The target was the RNA 2',3'-cyclic phosphodiesterase from Alcanivorax: MRCFIGIPVTDALADQCVTLSHSMGRATPIANLHLTLAFLGEQTQSALSQLHGSLTELAGENPPFQQLLNRCEPFPQEQGPFMALTGAACPALKQLHHDLWLCLQGYGFSPEERPFRPHITLAKPGLTQTPFKAIGDWVLPVNTLVLYRSELGEPFPSYEPLAQFPLLAGD

The starting nanobody, numbered sequentially along its chain, was: QLQLVESGGGLVQAGGSMRLSCAASGSIRSSYMGWHRQAPGKQRELVAAILDETTYYDDSVKGRFTISRDNTKNTVYLQMNSLKVEDTAVYYCARENGWGGYYDYWGQGTQVTVSS

In silico complex, binder last:
């Protein structure tokens, strides 16, 4: 099964994303809104079961935080094809991303060669649209990691949460 | 596991044309597919990409190269016209997994050599 680890987008930010994407063509379904930390590719149930304890421990060692996404812009290229919320990773997100990949490398996963670019995909264009950019205060609460199963589909992939790993305040 | 296999590379004279193909072992529908190239001593660069009807071209190839796909054959094409010596590179097919900025599958590459 194709899997990734991400941060879910819920509550107020999900509503803001839906409001933004209303005019953007093919909007990302609210249930699909997320920020990806690691793409795992094709995995077996056995491989995922082996990660579960390490992901639980990793998440529990990181306190919850908030991540600012201050731009709405075409992504990954200057002209798209997607529209996304983007922003520089705060120190806590950098640490979480680093810790996650350190854990995953212990299981033989290799990190993406390209730099980590935090983003939430809002839409893919259904019609020809002029790209635009906006500045804002879109805040992602980071309280849990989710292991998602991804199935290809039309017009969007289907994402199923397989497991959740709460971030817990350490003492 | 998705596999991508490039073909159609080889030697061609400047001003000539060549068509590259990228055969996927599974569905590429709804995927952001791209052609990248790496010239000797240079970093790999995105040349062209396609999602649905939306295309992207690097400025150095715009008007000369055309990306297209056939979803029934799970194949992406790069038609290269008016080839220049500076187009000499290994060309790679890649799939972006729909999360933007992450290419999770790469082909082995096909050599294109443009002689003057």
């Amino acid at each position: 099964m194709r899997c990734f680890i991400g941060i879910p987008v819920t509550d107020a930010l999900a509503d803001q994303c839906v409001t933004l994407s209303h005019s953007m063509g093919r909007a990302t379904p609210i249930a699909n809104l997320h920020l990806t930390l690691a793409f795992l590719g094709e995995q077996t149930q056995s491989a995922l079961s082996q990660l579960h304890g390490s992901l639980t421990e990793l998440a529990g060692e990181n306190p919850p935080f908030q991540q600012l996404l201050n731009r709405c812009e075409p992504f990954p290229q200057e002209q798209g094809p997607f529209m996304a919320l983007t922003g520089a990773a705060c120190p806590a997100l950098k640490q979480l991303h680093h810790d996650l990949w350190l854990c995953l490398q212990g299981y033989g996963f290799s990190p993406e060669e390209r730099p980590f670019r935090p983003h939430i995909t809002l839409a893919k264009p259904g019609l020809t649209q002029t790209p635009f950019k906006a500045i804002g205060d879109w805040v992602l609460p980071v309280n849990t990691l989710v292991l998602y199963r991804s199935e290809l589909g039309e017009p969007f992939p289907s994402y199923e949460p397989l497991a959740q790993f709460p971030l817990l305040a350490g003492d | 596991q998705l596999q991508l296999v490039e073909s159609g590379g080889g030697l061609v004279q400047a001003g000539g044309s060549m068509r590259l193909s990228c055969a996927a072992s599974g569905s590429i529908r709804s995927s952001y597919m791209g052609w990248h190239r790496q010239a000797p001593g240079k970093q790999r660069e995105l040349v062209a990409a396609i999602l649905d009807e939306t295309t992207y071209y690097d400025d150095s190839v715009k008007g000369r190269f055309t990306i297209s796909r056939d979803n029934t054959k799970n194949t992406v094409y790069l038609q290269m016209n008016s080839l220049k010596v500076e187009d000499t590179a290994v060309y790679y097919c890649a799939r972006e997994n729909g999360w933007g900025g992450y290419y999770d599958y790469w082909g082995q590459g096909t050599q294109v050599t443009v002689s003057s």

All structures and binding effects described here were computed rather than measured, and may be mistaken.

The first candidate combined Ser30Trp in the binder's CDR1 with Tyr56Leu in CDR2. Ser30 had hydrogen-bonded to target Glu154, and Tyr56 had rested against target Gln77 and Gln79. Predicted affinity decreased, so the starting design remained the baseline. No reliable binding mode emerged, leaving the cause unclear.

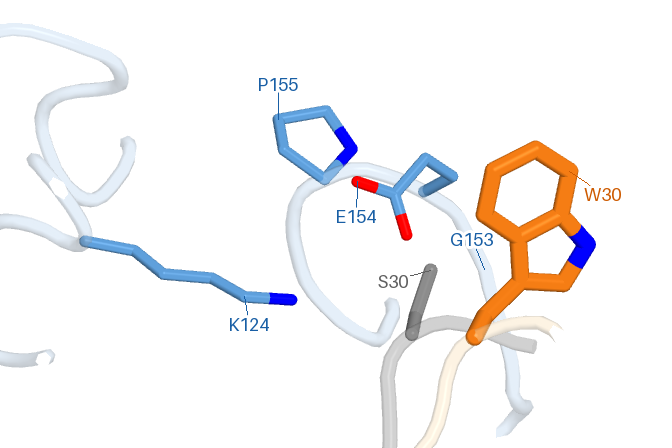
Ser30Trp is shown near target Lys124 and Glu154, with the old side chain gray, the new one orange and target residues blue. In every panel, a dashed line is a polar contact in that particular model; the description keeps to bonds found in a majority of the models.

Gly101Val altered a CDR3 glycine whose backbone hydrogen-bonded to target Arg114. The calculation disfavored it. The complex could not be modelled with confidence, perhaps because a branched side chain did not suit the loop's shape.

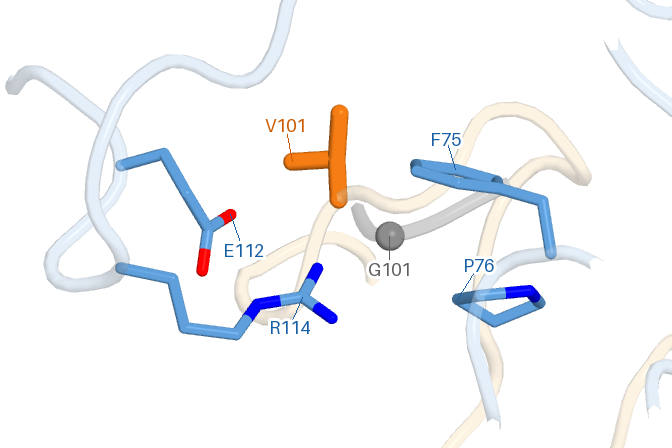
Gly101Val is overlaid on the baseline pose near target Phe75, Glu112 and Arg114.

Tyr56Thr was paired with Asp104Arg. Tyr56 had contacted target Gln77 and Gln79, while Asp104 in CDR3 had formed a salt bridge with target Arg2 and touched Phe39. Predicted affinity fell. The binder's placement was uncertain, but repulsion between arginines and loss of the aromatic ring were both plausible causes.

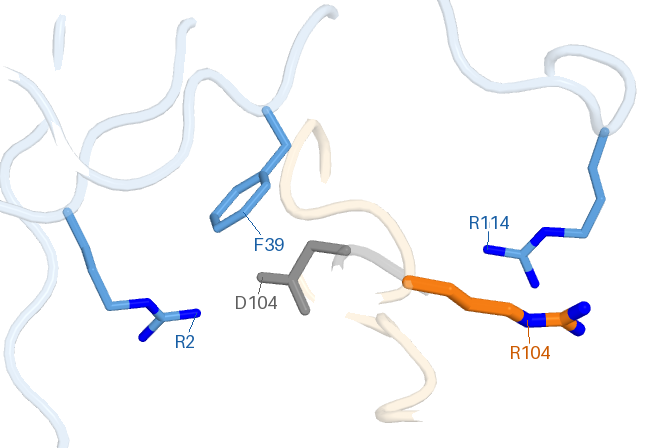
Asp104Arg is overlaid on the baseline pose near target Arg2 and Phe39.

The next candidate carried Ser30Glu and, in CDR3, Tyr103Trp. Ser30 had bonded to target Glu154, whereas Tyr103 had only grazed target Arg114. Predicted affinity increased greatly, and both mutations entered the baseline. Glu30 formed salt bridges with target Arg26 and Lys124, made a backbone hydrogen bond to Lys124 and lay against Glu154 and Pro155. Trp103 had no persistent contact, suggesting that charge pairing at position 30 mattered, although neither mutation was tested alone.

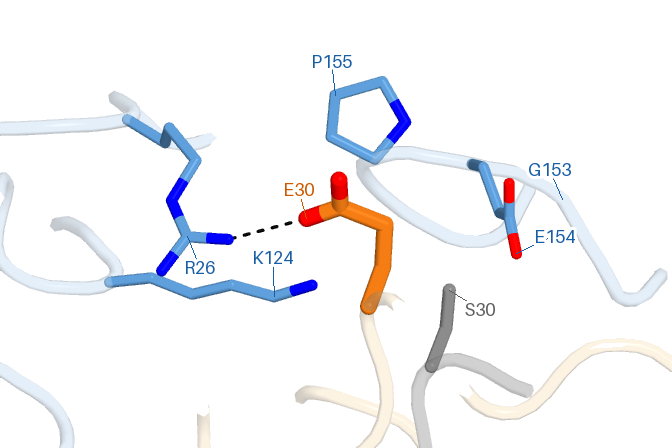
Ser30Glu is shown with target Arg26, Lys124, Glu154 and Pro155.

Asn97Ile and Asp104Glu both changed CDR3. Asn97 had lightly brushed target Pro157 and Tyr159; Asp104 had touched target Phe39 and made a backbone hydrogen bond to Arg2. The pair was disfavored by the calculation. Ile97 reached target Phe39 and Glu104 formed a salt bridge with target Arg2, but these gains may not have offset a lost backbone bond between binder Gly100 and target His119.

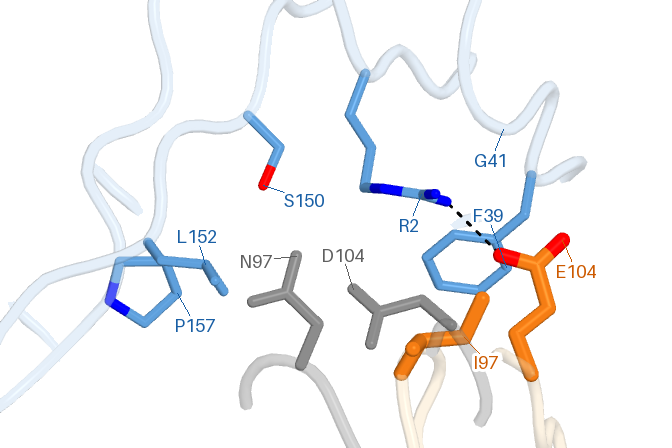
Asn97Ile and Asp104Glu appear with target Arg2, Phe39 and Pro157.

In CDR1, Ser27Trp replaced a serine hydrogen-bonded to target Glu154, and Arg29Ala an arginine that scarcely met the same residue. Predicted affinity dropped sharply. Trp27 only skimmed Glu154, Ala29 made no lasting contact, and binder Glu30 lost both salt bridges. Disruption of this polar network was the likely cost.

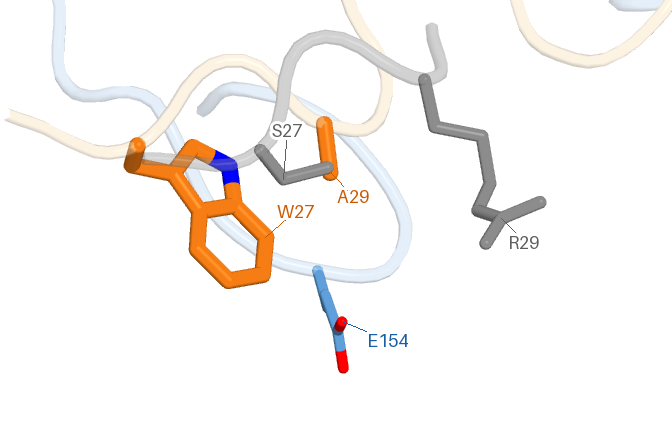
Ser27Trp and Arg29Ala are shown beside target Glu154.

Ser27Tyr came with Tyr32Asp, also in CDR1. Ser27 had bonded to target Glu154, and Tyr32 had lain against target Pro76, Pro81 and Phe82. The calculation disfavored this candidate. In a shifted pose, Tyr27 found no steady partner and Asp32 paired with target Lys124, while binder Glu30 lost its salt bridges. The new charge pair apparently did not repay these losses.

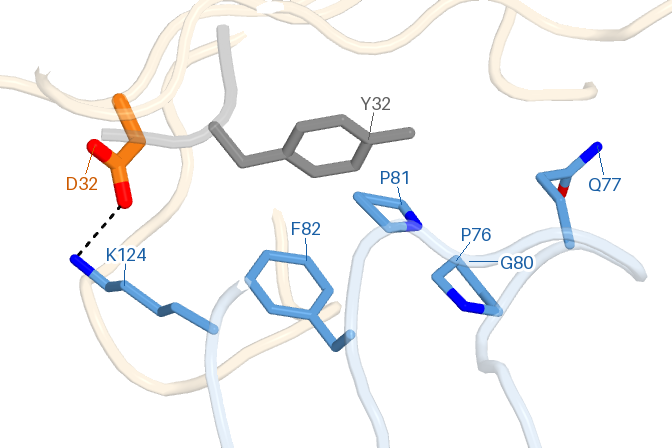
Tyr32Asp is shown among target Pro76, Pro81, Phe82 and Lys124.

Tyr32Phe removed only the hydroxyl from the ring that met target Pro76, Pro81 and Phe82. A large decrease in predicted affinity followed. Phe32 still touched Pro81 and Phe82, but binder Ser27 lost its bond to target Glu154, and binder Glu30 its bridge to target Lys124. The hydroxyl may have helped position CDR1.

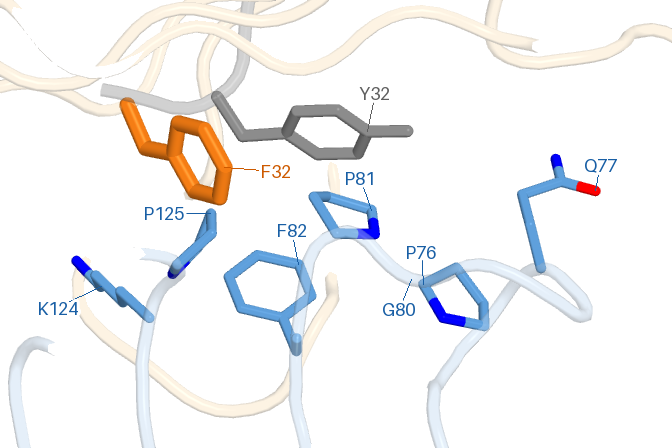
Tyr32Phe appears with target Pro76, Pro81, Phe82 and Lys124.

Asp104Leu put a hydrocarbon side chain where aspartate had touched target Phe39 and made a backbone bond to Arg2. Predicted affinity decreased. Leu104 packed against both residues without that hydrogen bond, and was probably a poorer neighbor for the charged arginine.

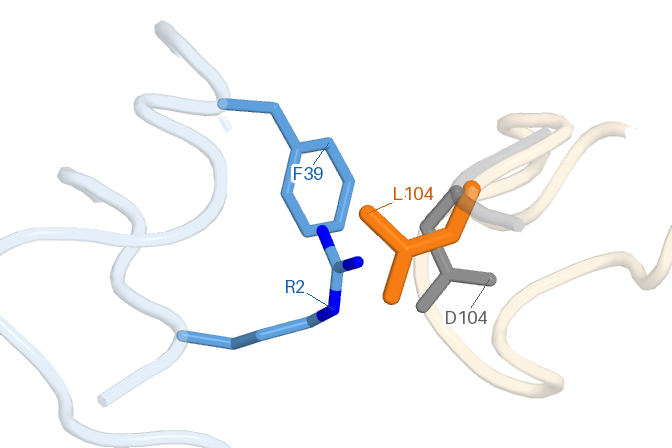
Asp104Leu is shown beside target Arg2 and Phe39.

In CDR2, Leu51Trp and Asp52Tyr replaced a leucine lying on target Pro81 and Phe82 and an aspartate salt-bridged to target Arg26. The calculation strongly disfavored the pair. No dependable pose was obtained; crowding and removal of the negative charge could each have contributed.

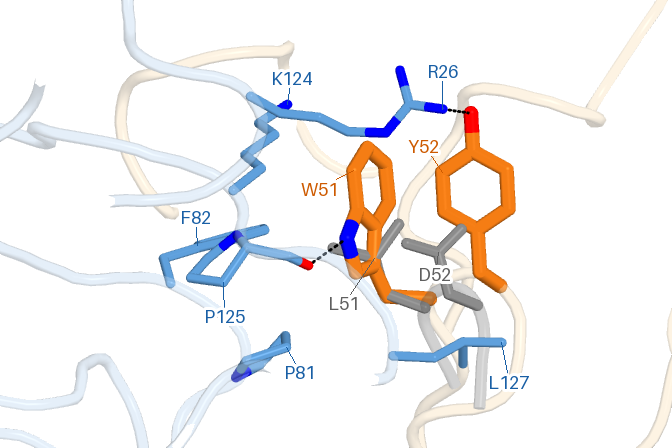
Leu51Trp and Asp52Tyr appear with target Arg26, Pro81 and Phe82.

Tyr32Leu exchanged the ring contacting target Pro76, Pro81 and Phe82 for a smaller, branched side chain. Predicted affinity fell steeply. Leu32 retained only Phe82, the pose shifted, and binder Ser27 and Glu30 lost polar contacts, suggesting that hydrophobicity alone could not hold CDR1 in place.

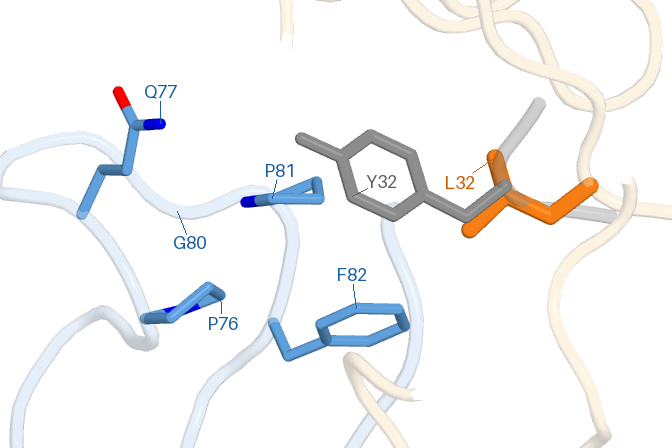
Tyr32Leu is shown near target Pro76, Pro81 and Phe82.

Glu96Val changed a CDR3 residue that leaned on target Phe82. It was heavily disfavored by the calculation. With no trustworthy pose, contacts could not explain the result, though valine may have lacked glutamate's reach.

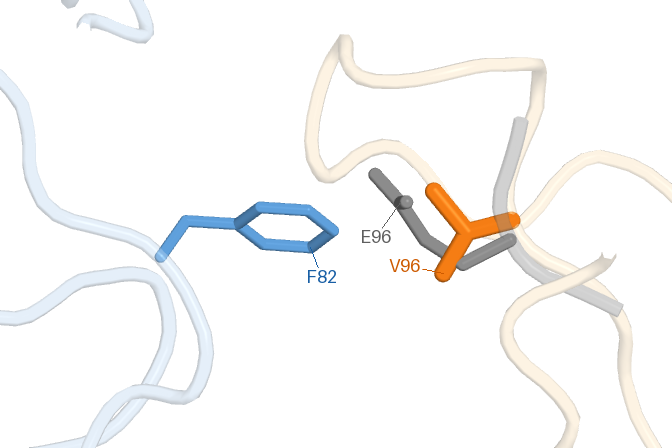
Glu96Val is shown next to target Phe82.

Glu96Gln altered the same neighbor of target Phe82, together with Gly100Trp at a residue backbone-bonded to target His119. Predicted affinity decreased markedly. Trp100 kept that bond and packed against Phe82 and His119, but Gln96 hardly reached Phe82, and binder Trp99 lost a backbone bond to target Thr121. Either the added bulk or the lost charge might have distorted CDR3.

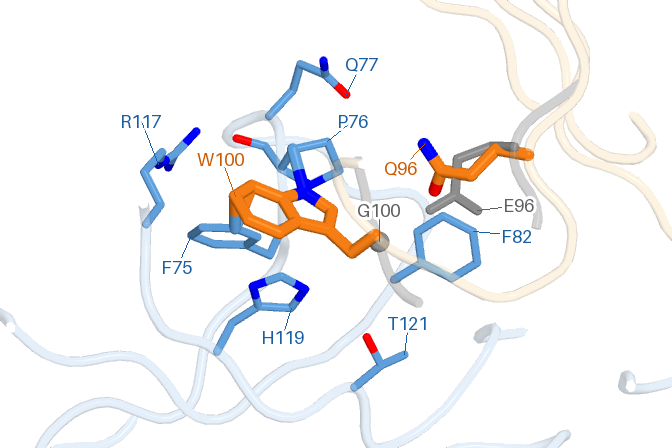
Glu96Gln and Gly100Trp appear with target Phe82, His119 and Thr121.

Arg95Tyr and Tyr105Gln lay at opposite ends of CDR3. Both original residues had touched target Leu152, and Tyr105 had also packed against and hydrogen-bonded to target Arg2. The calculation disfavored this candidate by a wide margin. Its pose was unresolved; losing the Arg2 contacts was a possible cause, but this pairing could not separate the mutations.

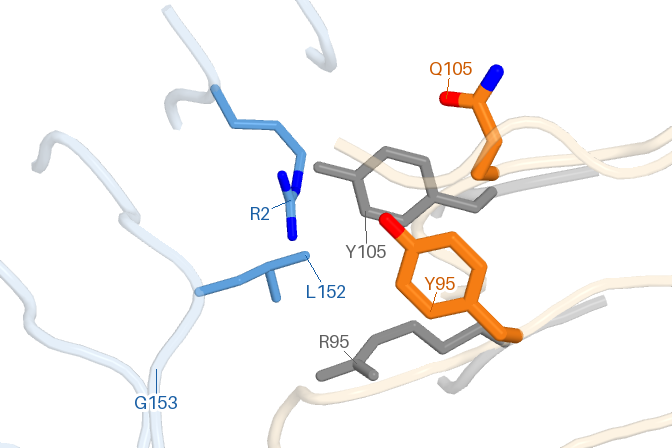
Arg95Tyr and Tyr105Gln are shown with target Arg2 and Leu152.

Trp99Asn replaced a large CDR3 residue that contacted target Phe4, His34, Phe39 and Tyr159 and made backbone bonds to His119 and Thr121. Predicted affinity increased, and this candidate became the baseline. Asn99 kept the backbone bonds and added hydrogen bonds to target His34 and Thr36. Despite its aromatic lining, the site seemed better served by a small amide that satisfied its polar groups.

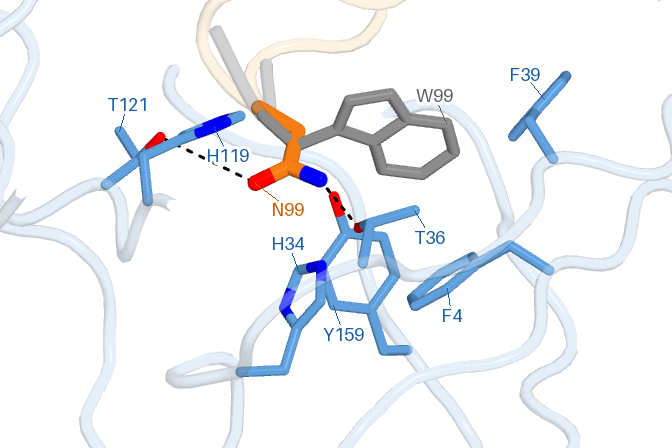
Trp99Asn is shown among target His34, Thr36, Phe39, His119 and Thr121.

Arg95Tyr was then tested alone, at an arginine that now formed a salt bridge with target Glu154. The calculation favored it, and it joined the baseline. Tyr95 and binder Leu2 both settled against target Leu152, and binder Glu30 regained a bridge to target Lys124 that had lapsed with Trp99Asn. Covering the nonpolar Leu152 plausibly helped. The result also pointed to Tyr105Gln as the earlier liability, although the baseline had since changed.

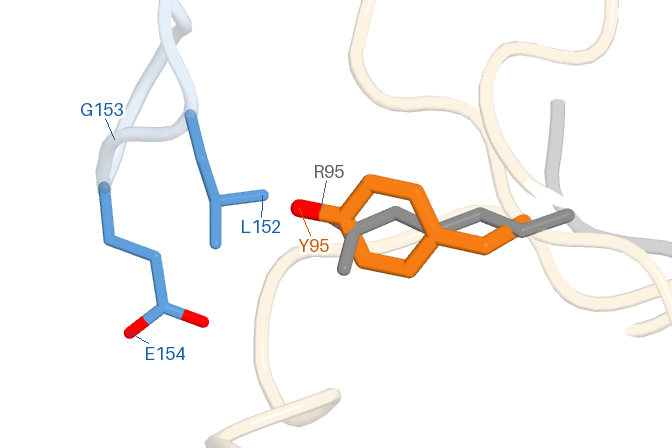
Arg95Tyr appears beside target Leu152, Gly153 and Glu154.

Tyr32Val was combined with Asp104Tyr. Tyr32 had rested on target Pro81 and Phe82, while Asp104 had engaged target Arg2 and Phe39. The loss of predicted affinity was large. No convincing pose remained, though the outcome agreed with earlier replacements at both positions.

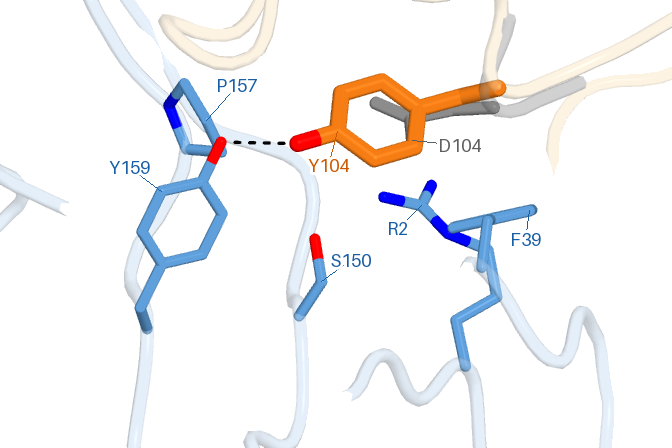
Asp104Tyr is shown with target Arg2, Phe39 and Tyr159.

Tyr32Ile substituted an aliphatic side chain for the ring on target Pro81 and Phe82. It was strongly disfavored by the calculation. Ile32 kept both contacts, but binder Glu30 lost its bridge to target Lys124, and binder Leu51 left target Phe82. Tyrosine again appeared to support the contacts around it.

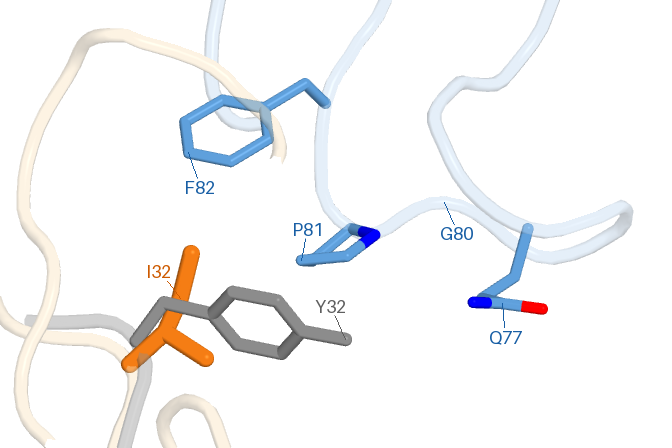
Tyr32Ile appears near target Gln77, Pro81 and Phe82.

The best design carried Ser30Glu, Arg95Tyr, Trp99Asn and Tyr103Trp, with a confidently modelled interface and far higher predicted affinity than the start: QLQLVESGGGLVQAGGSMRLSCAASGSIRESYMGWHRQAPGKQRELVAAILDETTYYDDSVKGRFTISRDNTKNTVYLQMNSLKVEDTAVYYCAYENGNGGYWDYWGQGTQVTVSS

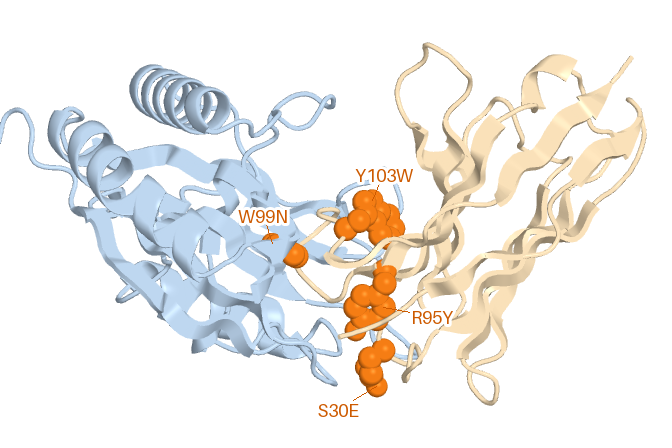
The final complex is shown with the target pale blue, the binder pale orange and side chains that differ from the start as orange spheres.

Overall, the predictions favored acidic residues at binder positions 30 and 52, facing the basic patch of target Arg26 and Lys124, and a small hydrogen-bonding residue at 27 for target Glu154. Target Pro81 and Phe82 were best covered by binder Tyr32 and Leu51, with binder Glu96 alongside. In CDR3, they favored tyrosine at 95 against target Leu152, asparagine at 99 for target His34 and Thr36, and backbone-bonding glycines at 100 and 101. Binder Asp104 and Tyr105 suited target Arg2, while binder Tyr102, never varied, lay against target Thr36, Phe39 and His119.

The calculation argued against replacing binder Tyr32, even with phenylalanine, and against valine at 96 or 101 or leucine at 104. Bulky aromatics at binder positions 27, 30, 51, 52 and 100, and loss of tyrosine at 56 or 105, were also disfavored, although that evidence came only from paired mutations.